# Tuning a nanobody against a Luteibacter phage tail protein

This site on a Luteibacter phage tail protein poses a mixed chemical problem. Acid-rich helices lie beside hydrophobic strand residues and a glycine-containing loop, so a binder must accommodate charge, nonpolar surface and exposed backbone together.

Target sequence: MPLLTKDQILSADRKKSKDVKVPEWGGSVRLQELSASDRDLWESEQITVSPDGSGAKFNPKHARARLIVRSLVDENGRRLFSDDEVAAVGSLSASTAQKLFNEARKLNAISNEDIKELEGNSDAGPSDGDSSTSASASA

Starting nanobody: EVQLVESGGGLVQAGGSLRLSCAASGSIAGALVAGWYRQAPGKQRVVVASIYKVGKIDYSNSVKGRFTISRDNAKNTVYLQMNSLKPEDTAVYYCWLFFRDGVDYWGQGTQVTVSS

Here is the predicted structure of the unmutated complex.
Amino acid sequence: MPLLTKDQILSADRKKSKDVKVPEWGGSVRLQELSASDRDLWESEQITVSPDGSGAKFNPKHARARLIVRSLVDENGRRLFSDDEVAAVGSLSASTAQKLFNEARKLNAISNEDIKELEGNSDAGPSDGDSSTSASASA
Amino acid sequence: EVQLVESGGGLVQAGGSLRLSCAASGSIAGALVAGWYRQAPGKQRVVVASIYKVGKIDYSNSVKGRFTISRDNAKNTVYLQMNSLKPEDTAVYYCWLFFRDGVDYWGQGTQVTVSS
Repeated sequence: MPLLTKDQILSADRKKSKDVKVPEWGGSVRLQELSASDRDLWESEQITVSPDGSGAKFNPKHARARLIVRSLVDENGRRLFSDDEVAAVGSLSASTAQKLFNEARKLNAISNEDIKELEGNSDAGPSDGDSSTSASASA
Repeated sequence: EVQLVESGGGLVQAGGSLRLSCAASGSIAGALVAGWYRQAPGKQRVVVASIYKVGKIDYSNSVKGRFTISRDNAKNTVYLQMNSLKPEDTAVYYCWLFFRDGVDYWGQGTQVTVSS
């Protein structure tokens, strides 16, 4: 197969997306895969560098909201929220935020191992009853 | 396991400059954060500068505008350019890396002494 040019790579790239039902809001939302750079940013934001000589630790504060903010898009793939609106998204109901986080995580292939690096966040594990990743939309 | 060796410390007059280097025994490309801490005599170790894998850079207020951190993943080296040095910059400077395993890796430290 021939090697792709720079322009061919940039024009061929497609971020995955998925529509998720949110009946408690009376509709659906579209989640989109993060760009490579936004994925790296999300990972670095889970790190707190201690000013007082103890090094760093993973800090999952706002991790769910930050992933959701970067994943929610309109029908044209344009983000609905800016990074400045993390607090607004963080104020959503915990159950709905958890559902959206789980779907965004699956879309980005963020494993349970990646989540375990975010110390003290056992709630980031799978919401075992909420696997809506498949087929219900395909009917 | 990564071993870190600092170099470039020494004695310098106030207003002078030093460039610290931190050579890693292995790849630093996967380090989520690289940085420098310092410990002045009788004080606790504090962060001076950090540079993230994604390019974000943070400086403590006391060094902002005078110090520049950089990382060279190809050479597995972290640098700290220190300009306009002051006697209060006198400390042992520690190179530091943080990886996905959640473990901090520290160098042995290099002494910087700034005379008035």

Numbering runs sequentially along each chain rather than following an antibody scheme. Every structure and binding outcome here is a prediction, with no measurement behind it. The baseline is the best design so far.

## Round 1: Y to F at position 52

Binder Y52, in CDR2, packs against target S44 and I47. The predicted effect of removing its hydroxyl is that binding gets neither stronger nor weaker. F52 keeps both contacts and adds target V49, suggesting that the hydroxyl is dispensable. The baseline stays.

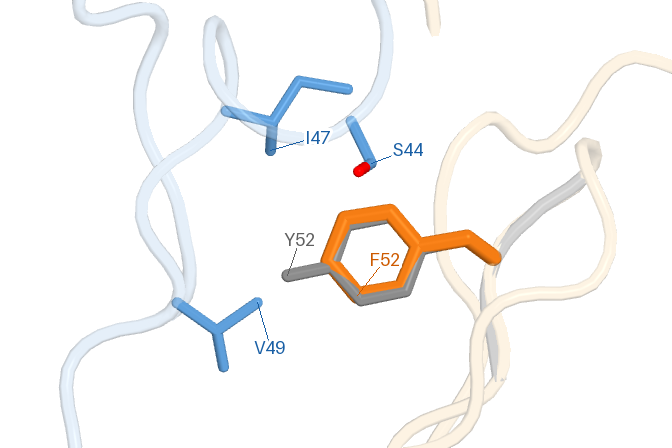
Y to F at position 52 near target S44, I47 and V49, with the old side chain gray, the new orange and target residues blue. Only one of the repeated predictions is pictured each time, with dashes for its possible hydrogen bonds; the text follows the consensus of the predictions, so the two can differ.

## Round 2: F to V at position 98

Binder F98, in CDR3, lies against target I47, A56, K57 and F58. Valine yields a binder predicted to grip less firmly than the baseline, and is dropped. No reliable pose emerges; valine may be too short to span this patch.

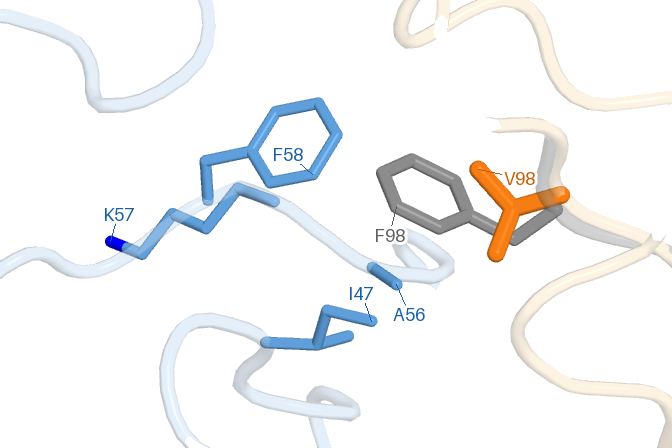
F to V at position 98, with target I47, A56, K57 and F58.

## Round 3: V to T at position 54, F to Y at 98, R to S at 100

Binder V54 touches target D40, F98 covers the strand patch, and R100 forms a salt bridge with target E43 while touching E117. Versus the baseline, this variant is predicted to be the weaker binder, and is discarded. Its placement is uncertain. Losing the salt bridge could matter, but no mutation is isolated.

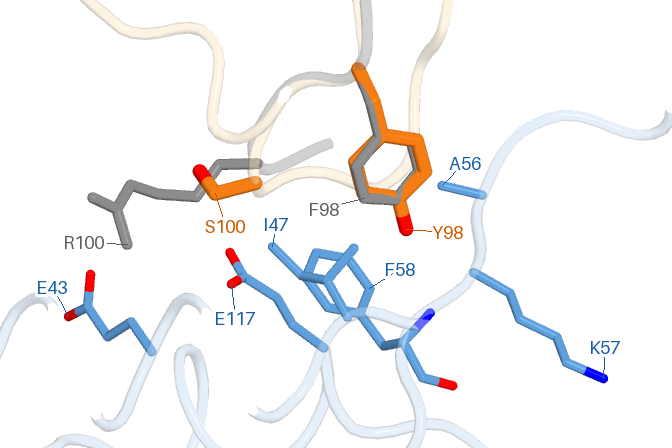
F to Y at position 98 and R to S at 100, with target E43, I47, F58 and E117.

## Round 4: Y to S at position 52

Serine replaces the binder ring resting on target S44 and I47. The predicted affinity declines from the baseline, which stays. The pose is unresolved, but alongside round 1 this suggests that the ring matters more than the hydroxyl.

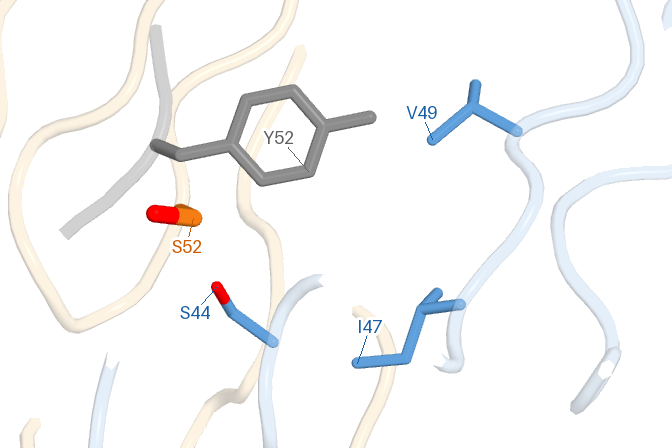
Y to S at position 52, with target S44, I47 and V49.

## Round 5: W to T at position 96

Binder W96, in CDR3, packs against target V49, G55 and A56. Threonine is expected to leave binding strength about the same, and is not adopted. T96 makes no lasting target contact, so the tryptophan's packing appears replaceable in this instance.

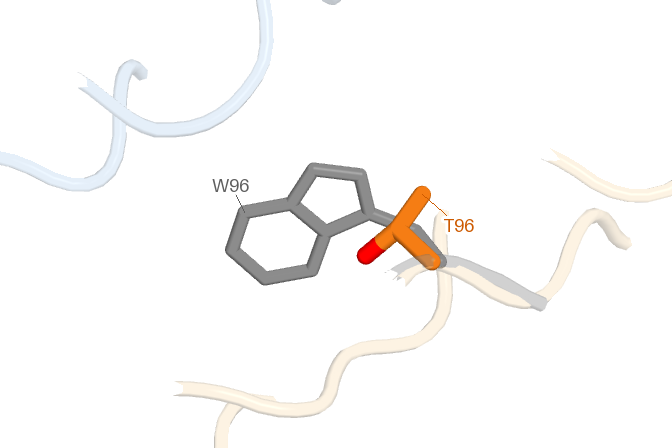
W to T at position 96, with no target residue close enough to draw.

## Round 6: F to M at position 98

Methionine replaces the binder ring covering target I47 and A56 through F58. It yields a binder expected to hold less firmly than the baseline, which stands. With no dependable pose, the inference is only that hydrophobicity alone is insufficient here.

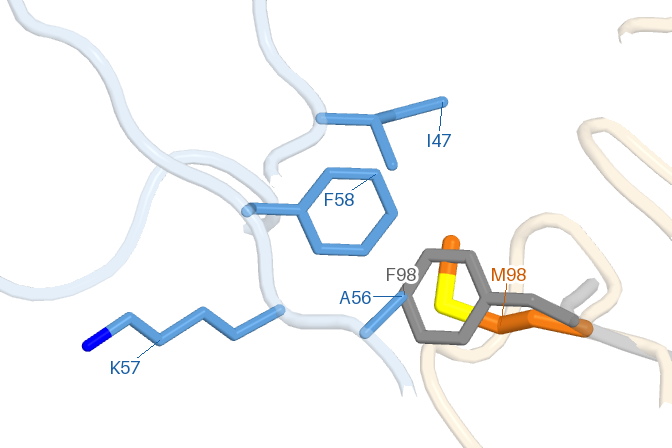
F to M at position 98, with target I47, A56, K57 and F58.

## Round 7: Y to D at position 52, R to K at 100, D to L at 104

Binder Y52 contacts target I47, R100 pairs with target E43, and D104 touches target G55 and hydrogen-bonds to the A56 backbone. Versus the baseline, this variant is modelled as a far weaker binder, and is set aside. It cannot be placed reliably. A charge beside I47 and a lost hydrogen bond are both plausible costs.

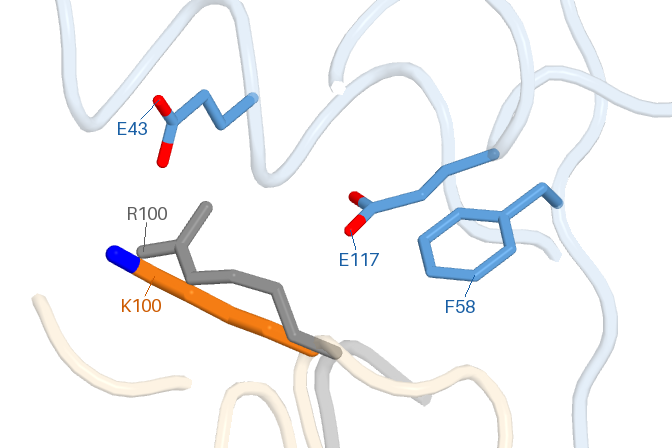
R to K at position 100, with target E43, F58 and E117.

## Round 8: V to I at position 33, G to M at 102, D to Y at 104

Binder V33, in CDR1, packs against target I47 and V49, G102 grazes target F58, and D104 bonds to the target A56 backbone. Predicted affinity falls steeply from the baseline, which stays. No clear pose results. All three side chains grow, so crowding is possible, though none can be blamed individually.

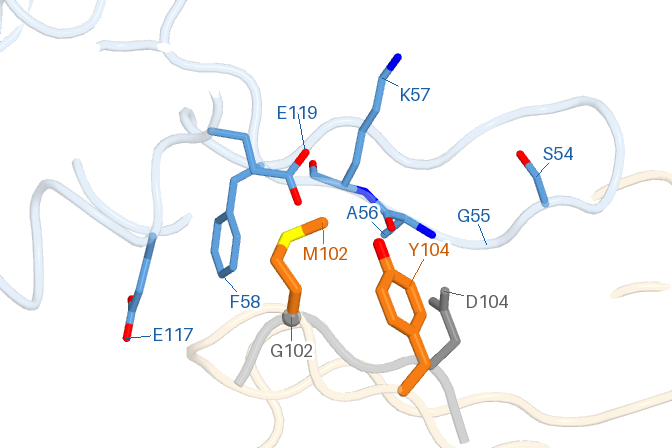
D to Y at position 104 and G to M at 102, with target G55, A56, F58 and E117.

## Round 9: W to V at position 96

Valine replaces the binder tryptophan lying against target V49, G55 and A56. The predicted effect is much weaker binding, so W96 stays. The pose is indeterminate, and the contacts do not explain why similarly sized threonine is tolerated.

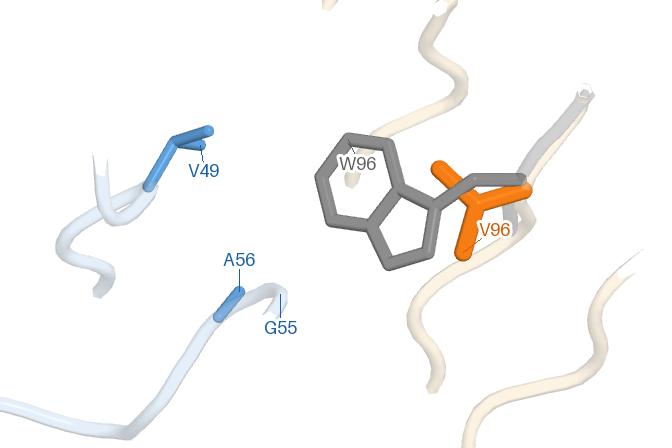
W to V at position 96, with target V49, G55 and A56.

## Round 10: F to R at position 98, D to K at 101, V to T at 103

Binder F98 covers target I47 and A56 through F58, while D101 and V103 have no steady target partners. Together, the mutations yield a binder predicted to grip more firmly, and all three enter the baseline.

R98 packs against target I47 and A56 and hydrogen-bonds to S122 and the backbones of A56 and L118. Binder K101 brushes target E117, and binder T103 brushes target N121. Elsewhere, binder S50 meets target V49, binder Y52 bonds to the target I47 backbone, and binder K53 pairs with target D40. Binder L32 and V33 lose packing on target I47, and L32 also on F58. Added positive charge plausibly suits this acidic surface, but credit belongs to the set.

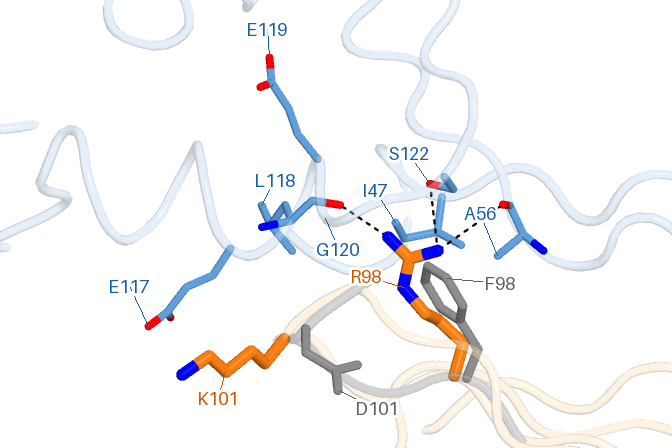
F to R at position 98 and D to K at 101, with target I47, A56, E117, L118 and S122.

## Round 11: Y to F at position 52

Binder Y52 now hydrogen-bonds to the target I47 backbone. Versus the baseline, the phenylalanine variant is predicted to be the stronger binder, and is carried forward. F52 trades that bond for packing against target I47 and V49. The same mutation is neutral in round 1, so the rearranged interface may reward nonpolar contact more.

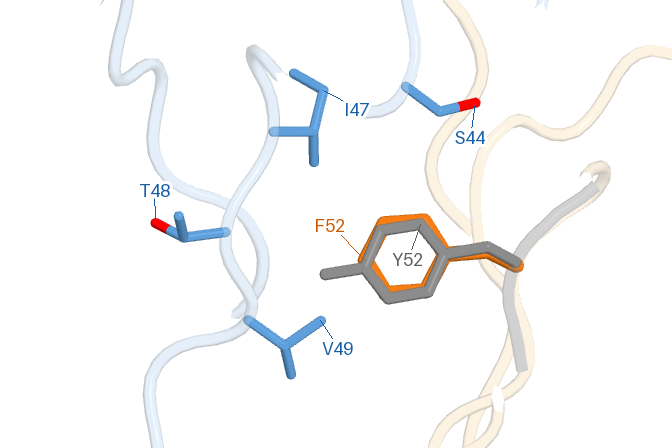
Y to F at position 52, with target S44, I47, T48 and V49.

## Round 12: D to N at position 104

Binder D104 hydrogen-bonds to the target A56 backbone. With asparagine, predicted affinity is about level with the baseline, which stays. N104 preserves the bond, suggesting that it needs no charge. Binder L32 and R98 gain contacts with target I47 and A56 respectively, while binder K53 loses its salt bridge to target D40.

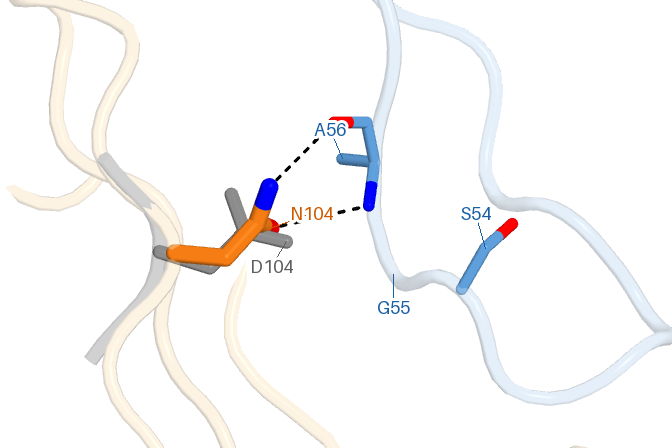
D to N at position 104, with target S54, G55 and A56.

## Round 13: A to S at position 34

Binder A34, in CDR1, has no steady target contact. Serine is expected to make binding neither stronger nor weaker, and is not kept. Its hydroxyl finds no lasting target partner either.

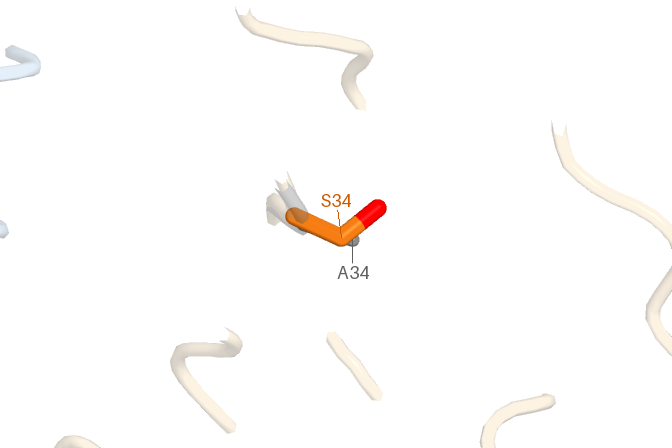
A to S at position 34, with no target residue close enough to draw.

## Round 14: Y to V at position 105

Binder Y105, in CDR3, makes no persistent target contact. Valine yields a binder predicted to grip about as firmly as the baseline, which remains. V105 likewise stays clear of the target, probably explaining the tolerance.

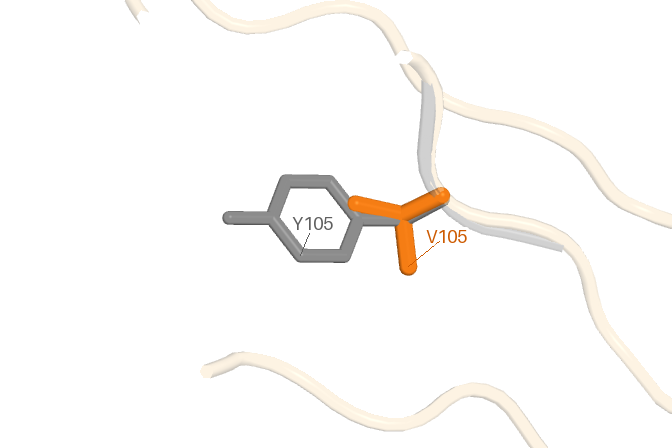
Y to V at position 105, with no target residue close enough to draw.

## Round 15: S to W at position 50, F to E at 52, V to L at 54

Binder S50 touches target V49, F52 covers target I47 and V49, and V54 meets target D40, L41 and S44. Versus the baseline, this variant is computed to be much the weaker binder, and is dropped. No trustworthy pose emerges. Glutamate against hydrophobic residues and extra bulk on either side are possible causes.

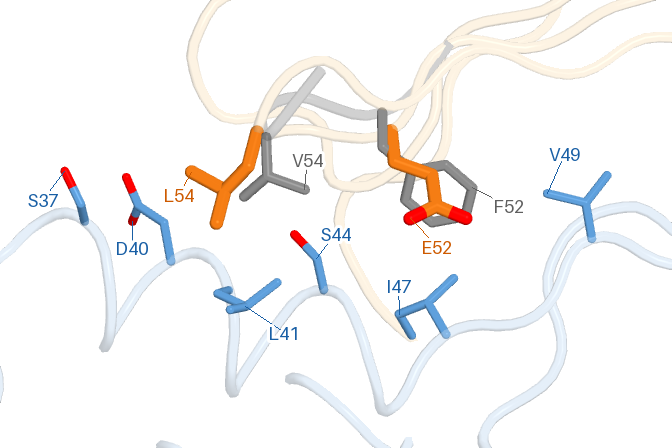
V to L at position 54 and F to E at 52, with target D40, L41, S44, I47 and V49.

## Round 16: L to I at position 32

Binder L32, in CDR1, only skims target E43, S44, I47 and L118. With isoleucine, predicted affinity improves, giving a new baseline. I32 packs against target S44 and I47, perhaps because branching nearer the backbone fits this surface more closely.

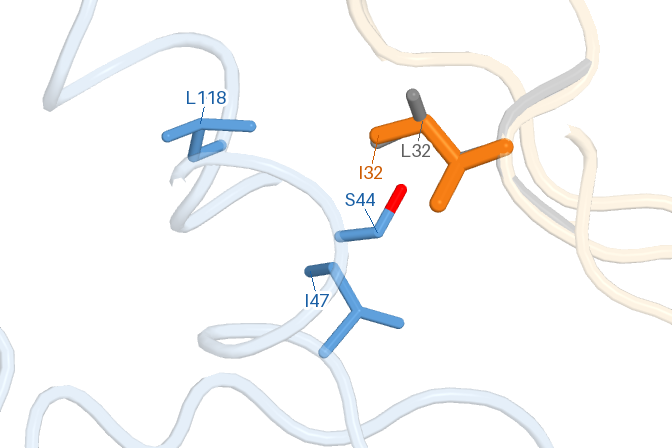
L to I at position 32, with target S44, I47 and L118.

## Round 17: R to L at position 98

Binder R98 packs against target A56 and hydrogen-bonds to the L118 backbone. The predicted effect of leucine is far weaker binding, so R98 stays. L98 touches target I47 and A56 but cannot make that bond, and the pose shifts. Binder F52 and K53 gain packing on target S44 and D40 respectively, but binder V54 leaves target L41, and binder R100 loses salt bridges to target D114 and E117. Arginine may therefore anchor CDR3 beside the acidic helix.

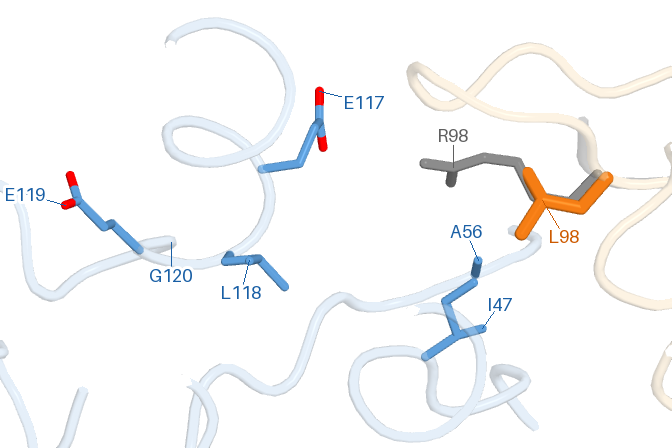
R to L at position 98, with target I47, A56, E117 and L118.

## What this target wants

The best design comes from round 16 and carries I32, F52, R98, K101 and T103. It is predicted to bind far better than the start, with moderate confidence in its interface.

Final sequence: EVQLVESGGGLVQAGGSLRLSCAASGSIAGAIVAGWYRQAPGKQRVVVASIFKVGKIDYSNSVKGRFTISRDNAKNTVYLQMNSLKPEDTAVYYCWLRFRKGTDYWGQGTQVTVSS

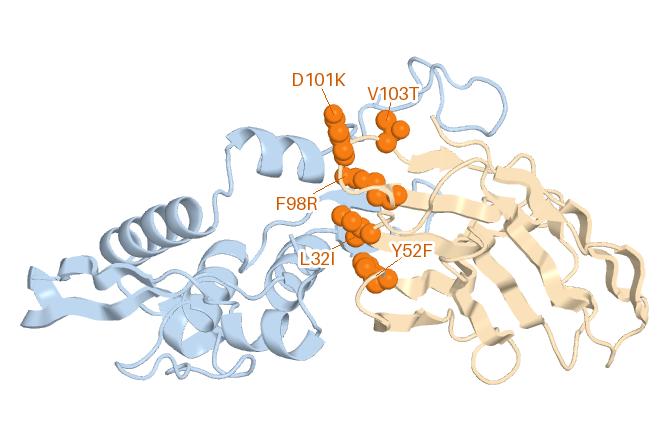
The final complex, with the target pale blue, the binder pale orange and side chains that differ from the start as orange spheres.

The predictions favor nonpolar packing around target I47 and V49, from isoleucine at binder position 32 and phenylalanine at 52. They favor arginine at 98, which combines packing with a backbone hydrogen bond. Basic residues face the acids: binder K53 pairs with target D40, and binder R100 with target E43, D114 and E117. Binder position 104 accepts aspartate or asparagine for bonding to target A56. Framework residues Y37, R45, V47 and W106, never varied, hold the target loop from S50 to G55.

The predictions disfavor valine, methionine or leucine at binder position 98, serine at 52 and valine at 96. Acids at 52 and bulky hydrophobic residues at 104 also look risky, though they appear only within combined mutations.